Client: An aspartate in a loop of this DUF2726 domain-containing protein from Thiomicrorhabdus hydrogen-bonds with my nanobody's backbone. What does the surface around it want from a binder?

The target is: MRLSTSYKAKKQLLSGSESQLYQQLKEIGGTDMHVMPKQSLDHLIEPNINQWERNSGWESLQAQIREHVIDFVICDKEWNIICAIAYIDSNKNERVDPVVINSLDSASVPLITLYSHKDYTSDELADFIAHEVQRVL

The starting nanobody is: QVQLQESGGGLVQPGGSLRLSCAASGSGFFLYVLGWYRQAPGKQRELVAAIGPGGTTDYADSVKGRFTISRDNAKNTVYLQMNSLKPEDTAVYYCTASYIDRPPLYWGQGTQVTVSS

Predicted complex (target, then binder):
């Protein structure tokens, strides 16, 4: 980044479809759930190695995940991480990056994939989230 | 961990109504199937009503149309509205929480409902 470079604000953090999904998630959990949009993956997980050992690689591993953004993170009312949600834009032929999949799996954080072309009811989302979270139990 | 506490039981005449409440403490309430079981003297516990995370309800045939289960995640509370009560409804009613498609994991202490003239 050059010192003379300026920036401009984006108009909105969430797209229309993302905002609709956010609202549905809020309806499902009420006050028993926190919905955190657009979180860096390094907010959820860290390398399972001793950071303080010489040449551990901890910072390099954390840097690898820092650039990945999770569309929604669900926490309980005590801020314990419940699951991550990837919201895939069906128009862009995108897939969840293997780094996200493998790192969350190794950390036992459930990853739920939702698609922009599907119409989810709040009831369907609630059941799907509960099933996927409870599968690892 | 989830702890469940029932209230609202009591003595009522046939044809009357009661509303049971169950307050939950703990976290992750929105993930559970919530339910009401009952146990009459000399009988096994039986499912009365259940409500899933998505609001889908299930009722025992003997209570359909008379009982309504609901949940309020903002208050961490599940309710059982019991109308048109019959002597056969006399039992200890237990609030439950379970994972989807699993037996109840957590049970309340129970509240007595007695339907008698």

Consultant: That is the target's Asp32, numbering each chain sequentially rather than by an antibody scheme. All structures and binding outcomes here are computed predictions, not measurements.

Client: The first candidate is Ser27Arg in the binder's CDR1. The serine touches and hydrogen-bonds to target Asp76.

Consultant: It scores far below the starting design, with no reliable placement on the target. Arginine might seem to suit an aspartate, but is probably too long here.

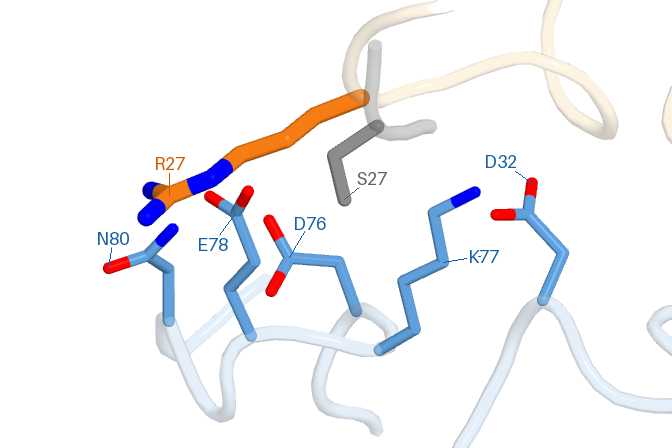
Ser27Arg is overlaid on the earlier pose, with the old side chain gray, the new one orange, and target residues, including Asp76 and Lys77, blue. In every panel, a dashed line is a polar contact in that particular model; only those that persist from model to model count as bonds in the text.

Client: What about Leu31Met? This CDR1 leucine rests on target Ala130, and its backbone bonds to Gln134.

Consultant: It scores about level with the start, so leucine stays. Methionine keeps those contacts and also reaches target Ile82 and Val133, without evident benefit.

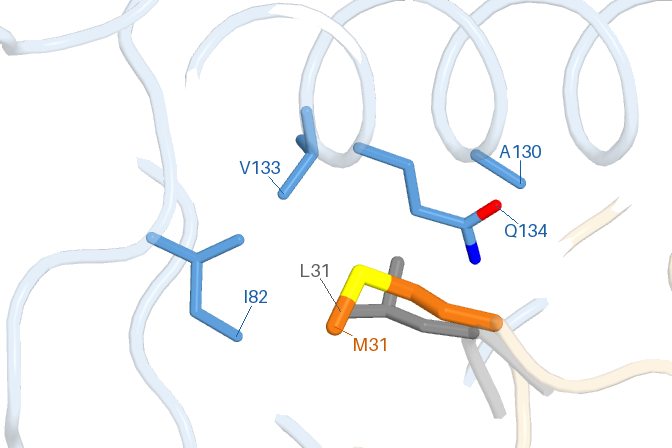
Leu31Met is shown with target Ile82, Ala130, Val133 and Gln134.

Client: In CDR3, Tyr99 lies against target Gln134 and Leu137. How does Tyr99Phe score?

Consultant: Below the start. Phenylalanine touches the same residues, so the contacts don't explain why the hydroxyl seems to help.

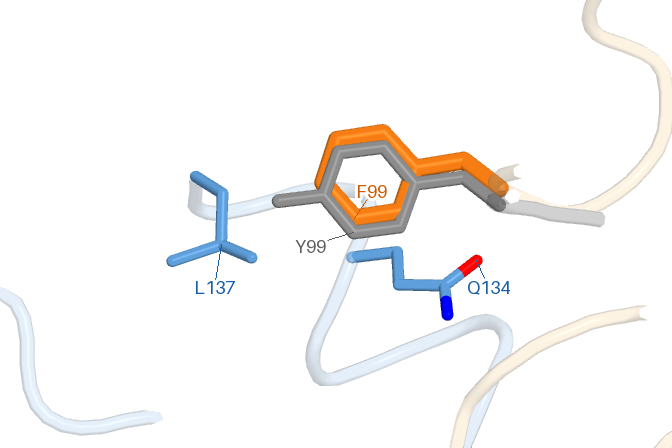
Tyr99Phe appears beside target Gln134 and Leu137.

Client: And Phe30Trp in CDR1? The phenylalanine contacts target Gly29, Asp32 and Met33, with a backbone hydrogen bond to Asp32.

Consultant: This scores above the start and becomes the best design so far. The backbone bond drops out, but tryptophan keeps the packing and extends it to target Ile28, Ile74 and Ile129. Its larger ring probably fills a hydrophobic pocket more completely.

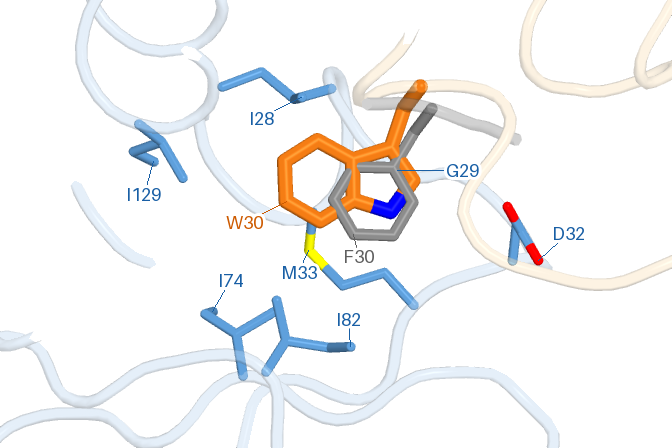
Phe30Trp is shown among target Ile28, Met33, Ile74 and Ile129.

Client: With Trp30 in place, what does Tyr99Pro do? It replaces the ring lying on target Gln134 and Leu137.

Consultant: The candidate scores far below the best design so far, and no dependable complex emerges. Proline removes the aromatic surface and may distort CDR3.

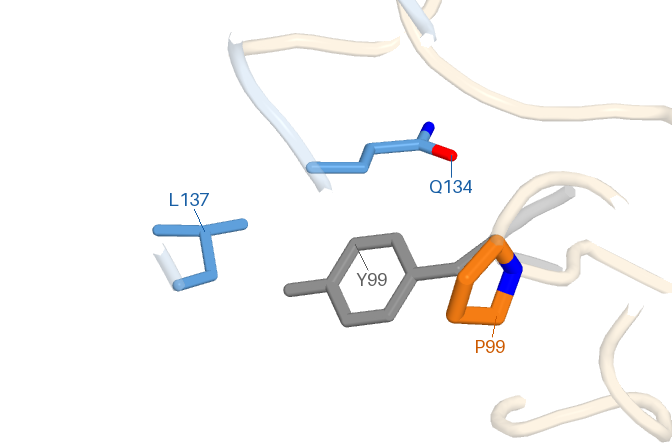
Tyr99Pro is drawn with target Gln134 and Leu137.

Client: Next, Thr56Asn comes with Tyr99Gln. The CDR2 threonine only grazes target Asp127, while the tyrosine meets Gln134 and Leu137.

Consultant: Together they score far below the best design so far. Asn56 still grazes Asp127, but Gln99 loses Leu137, and binder residues 28 to 30 lose contacts with target Asp32. I suspect the missing ring, though neither substitution is isolated.

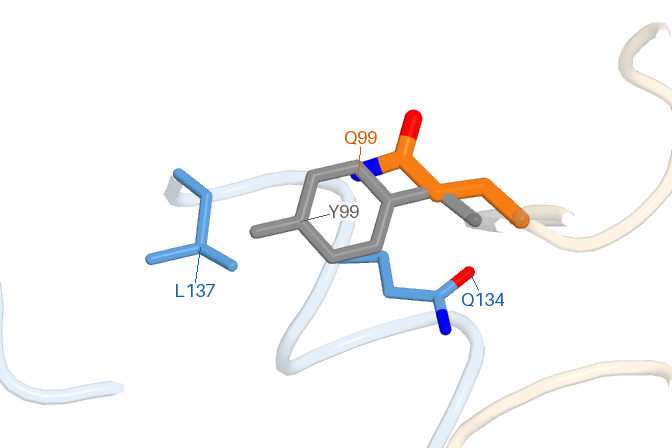
Tyr99Gln is shown near target Gln134 and Leu137.

Client: How about Trp30Leu, where tryptophan sits among target Ile28, Met33, Ile74 and Ile129?

Consultant: That scores far below the tryptophan version and has no convincing pose. Leucine is hydrophobic, but presumably lacks the breadth to fill the pocket.

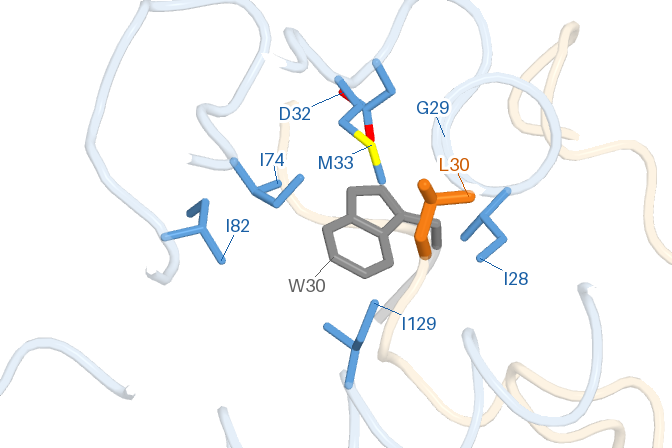
Trp30Leu is overlaid on the earlier pose, among target Ile28, Met33, Ile74 and Ile129.

Client: Another candidate pairs Leu31Phe with Gly54Tyr. The leucine now touches target Ala130 and Val133 and bonds to Gln134; the CDR2 glycine's backbone bonds to Asp127.

Consultant: The pair scores far below the best design so far, leaving the binding position uncertain. Either ring could crowd the target helix, and their effects can't be separated.

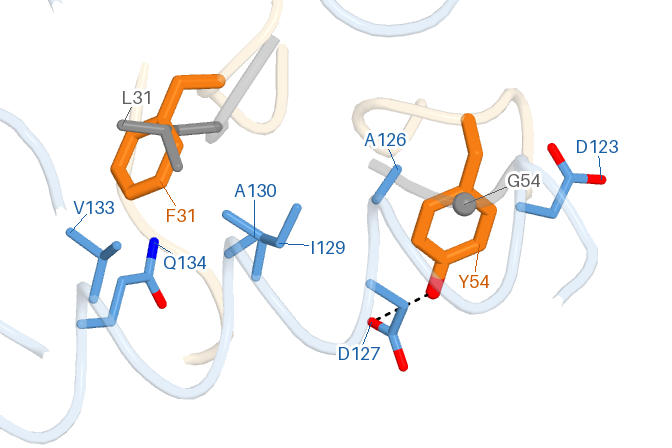
Leu31Phe and Gly54Tyr appear with target Asp127, Ala130, Val133 and Gln134.

Client: What of Ile100Val? This CDR3 isoleucine covers target Ala130, His131 and Gln134, and its backbone bonds to Gln134.

Consultant: Valine scores far below isoleucine, with no trustworthy pose. Losing one carbon may loosen a close fit against the helix, although the contacts don't explain so large a drop.

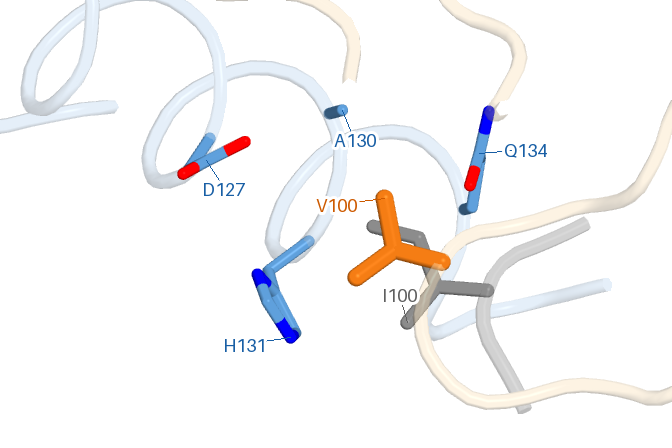
Ile100Val is shown beside target Ala130, His131 and Gln134.

Client: And Gly54Lys, at the glycine whose backbone bonds to target Asp127?

Consultant: It scores far below the best design so far. A salt bridge looks plausible on paper, yet no credible complex is predicted. Perhaps this turn needs glycine's small size or flexibility, which would also fit the tyrosine candidate.

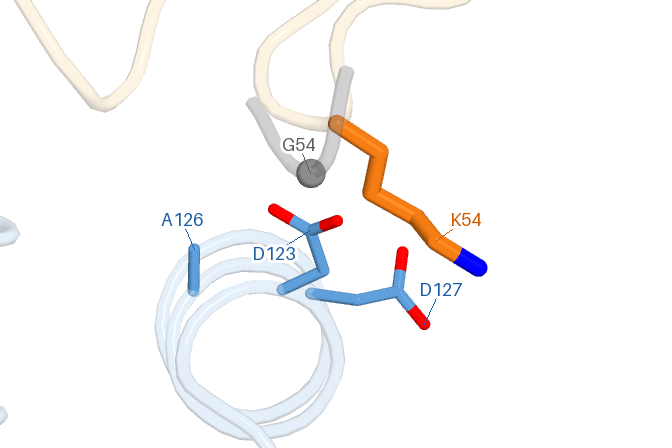
Gly54Lys is drawn with target Asp123, Ala126 and Asp127.

Client: Ser27Asn changes the serine that hydrogen-bonds to target Asp76. Where does that land?

Consultant: It scores above the best design so far and is carried forward with Trp30. Asparagine keeps the Asp76 interactions and adds contact with target Lys77. A little more reach, still polar and neutral, seems to suit this loop.

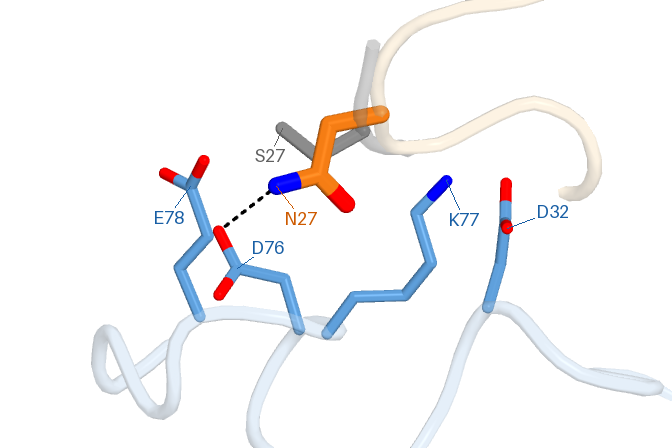
Ser27Asn appears with target Asp32, Asp76, Lys77 and Glu78.

Client: Next door, the binder's Gly26 bonds through its backbone to target Lys77. What happens with Gly26Gln?

Consultant: That candidate scores far below the updated design and cannot be placed reliably. Glycine may permit a backbone shape that glutamine resists.

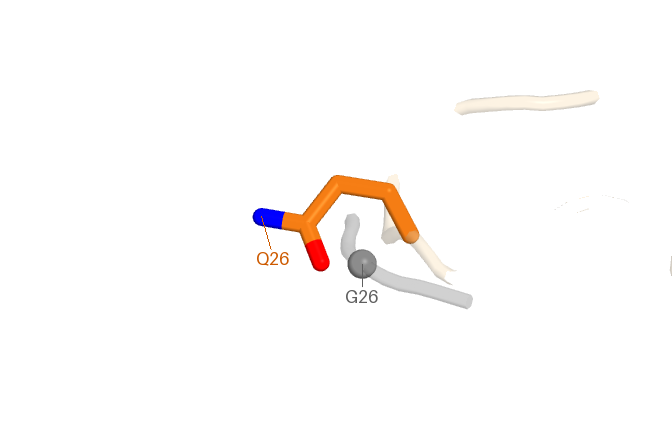
Gly26Gln is shown with no target residue near enough to draw.

Client: How does Asn27Asp score? The asparagine bonds to target Asp76 and leans on Lys77.

Consultant: Below the best design so far. Aspartate gives up those contacts and puts a negative charge near target Glu78. The backbone bonds from binder Gly26 to Lys77, and from binder Gly28 and Phe29 to Asp32, also vanish. Repulsion probably displaces CDR1.

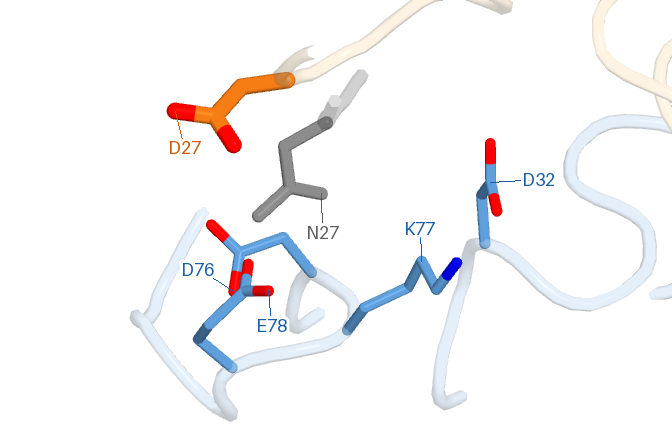
Asn27Asp is shown near target Asp76, Lys77 and Glu78.

Client: And Trp30Ile, replacing the ring surrounded by the target's Met33 and isoleucines?

Consultant: Isoleucine scores far below tryptophan and yields no settled pose. Like leucine, it suggests that this pocket needs a broad aromatic group as well as hydrophobicity.

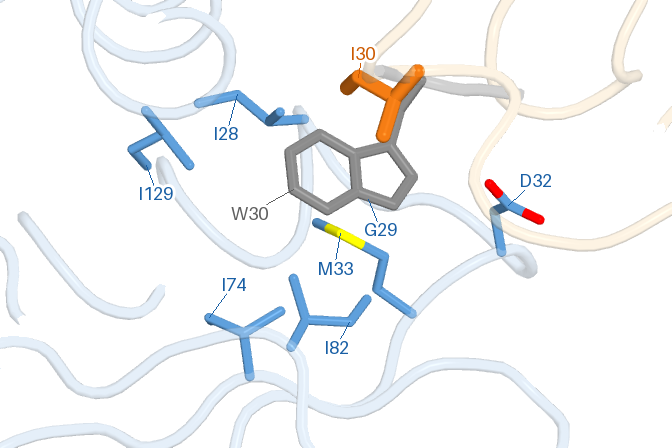
Trp30Ile appears among target Ile28, Met33, Ile74 and Ile129.

Client: Gly28Val and Leu34Met come together in CDR1. The glycine's backbone bonds to target Asp32; the leucine has no consistent target contact.

Consultant: This pair scores above the best design so far, and both are kept. Val28 retains the bond, and Met34 likewise lacks a steady partner. The gains lie elsewhere: binder Trp30 bonds to the backbone of target Asp32 and reaches Ile82, while binder Leu31 settles against Gln134. The loop may be better seated, but neither substitution can take the credit alone.

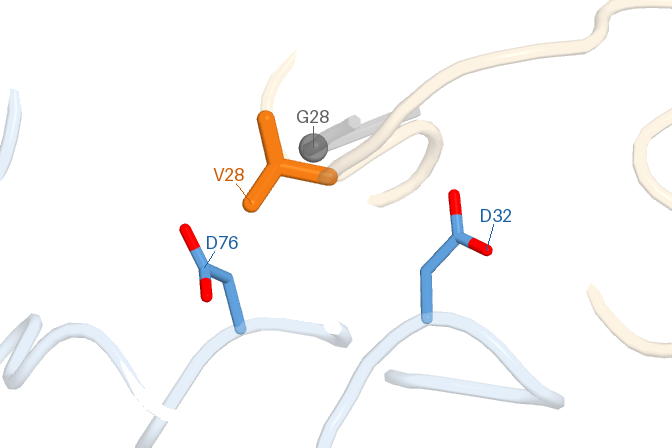
Gly28Val is drawn with target Asp32 and Asp76.

Client: What does Tyr99His do where tyrosine meets target Gln134 and Leu137?

Consultant: It scores far below the best design so far. Histidine keeps Gln134 but misses Leu137. Binder Pro53 gains contact with target Ala126, but Trp30 loses its hold on Asp32, and Leu31 its packing against Gln134. The smaller, more polar ring probably cannot span both partners.

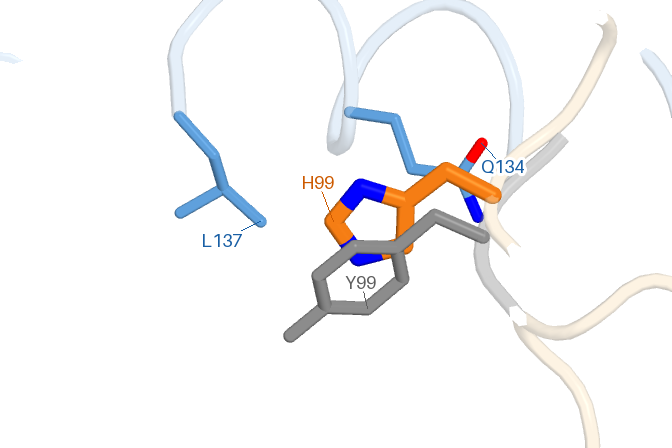
Tyr99His is shown beside target Gln134 and Leu137.

Client: And Asn27Tyr? The asparagine now touches target Asp76 and Lys77, bonding to the former and to the latter's backbone.

Consultant: Tyrosine scores far below asparagine. It merely brushes target Asp32, and binder Gly26, Val28 and Phe29 lose their backbone bonds. As with arginine, bulk is the likely problem.

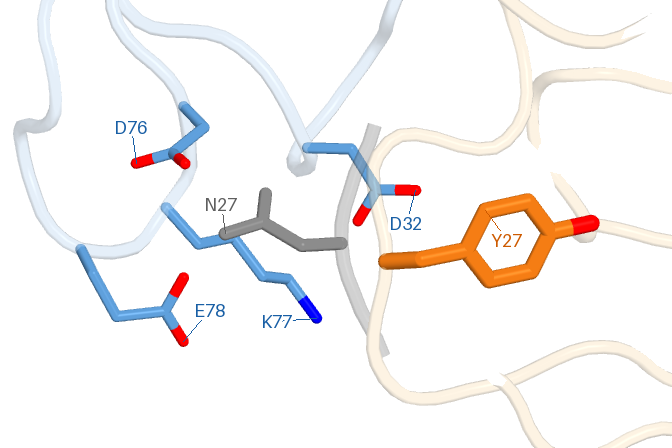
Asn27Tyr appears with target Asp32, Asp76, Lys77 and Glu78.

Client: Which design comes out best overall?

Consultant: The one carrying Ser27Asn, Gly28Val, Phe30Trp and Leu34Met. It scores far above the start, with moderate confidence in its predicted interface.

Its sequence is: QVQLQESGGGLVQPGGSLRLSCAASGNVFWLYVMGWYRQAPGKQRELVAAIGPGGTTDYADSVKGRFTISRDNAKNTVYLQMNSLKPEDTAVYYCTASYIDRPPLYWGQGTQVTVSS

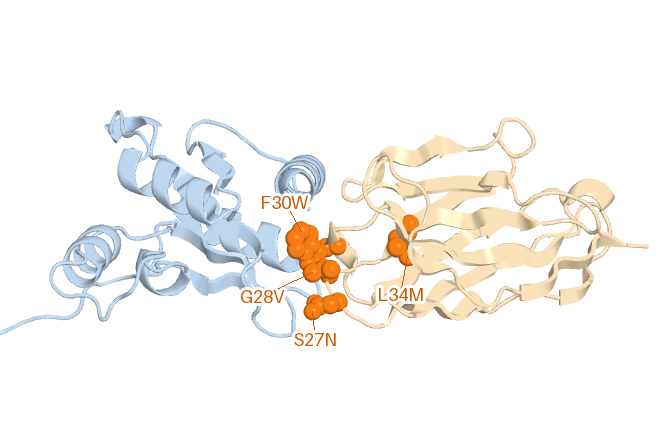
The final complex shows the target in pale blue and the binder in pale orange, with substituted side chains as orange spheres.

Client: So what does this target want?

Consultant: The predictions favor a large aromatic at binder position 30, with tryptophan filling the pocket around target Met33, and a compact, neutral hydrogen-bonding residue at 27, with asparagine facing target Asp76 and Lys77. Along the target's helix and nearby Leu137, they favor leucine or methionine at binder position 31, tyrosine at 99 and isoleucine at 100. They also favor keeping Val28 and Met34 together, glycines at 26 and 54, and CDR1's backbone bonds to target Asp32. They disfavor bulk or negative charge at 27, aliphatic replacements at 30, and smaller side chains at 99 or 100.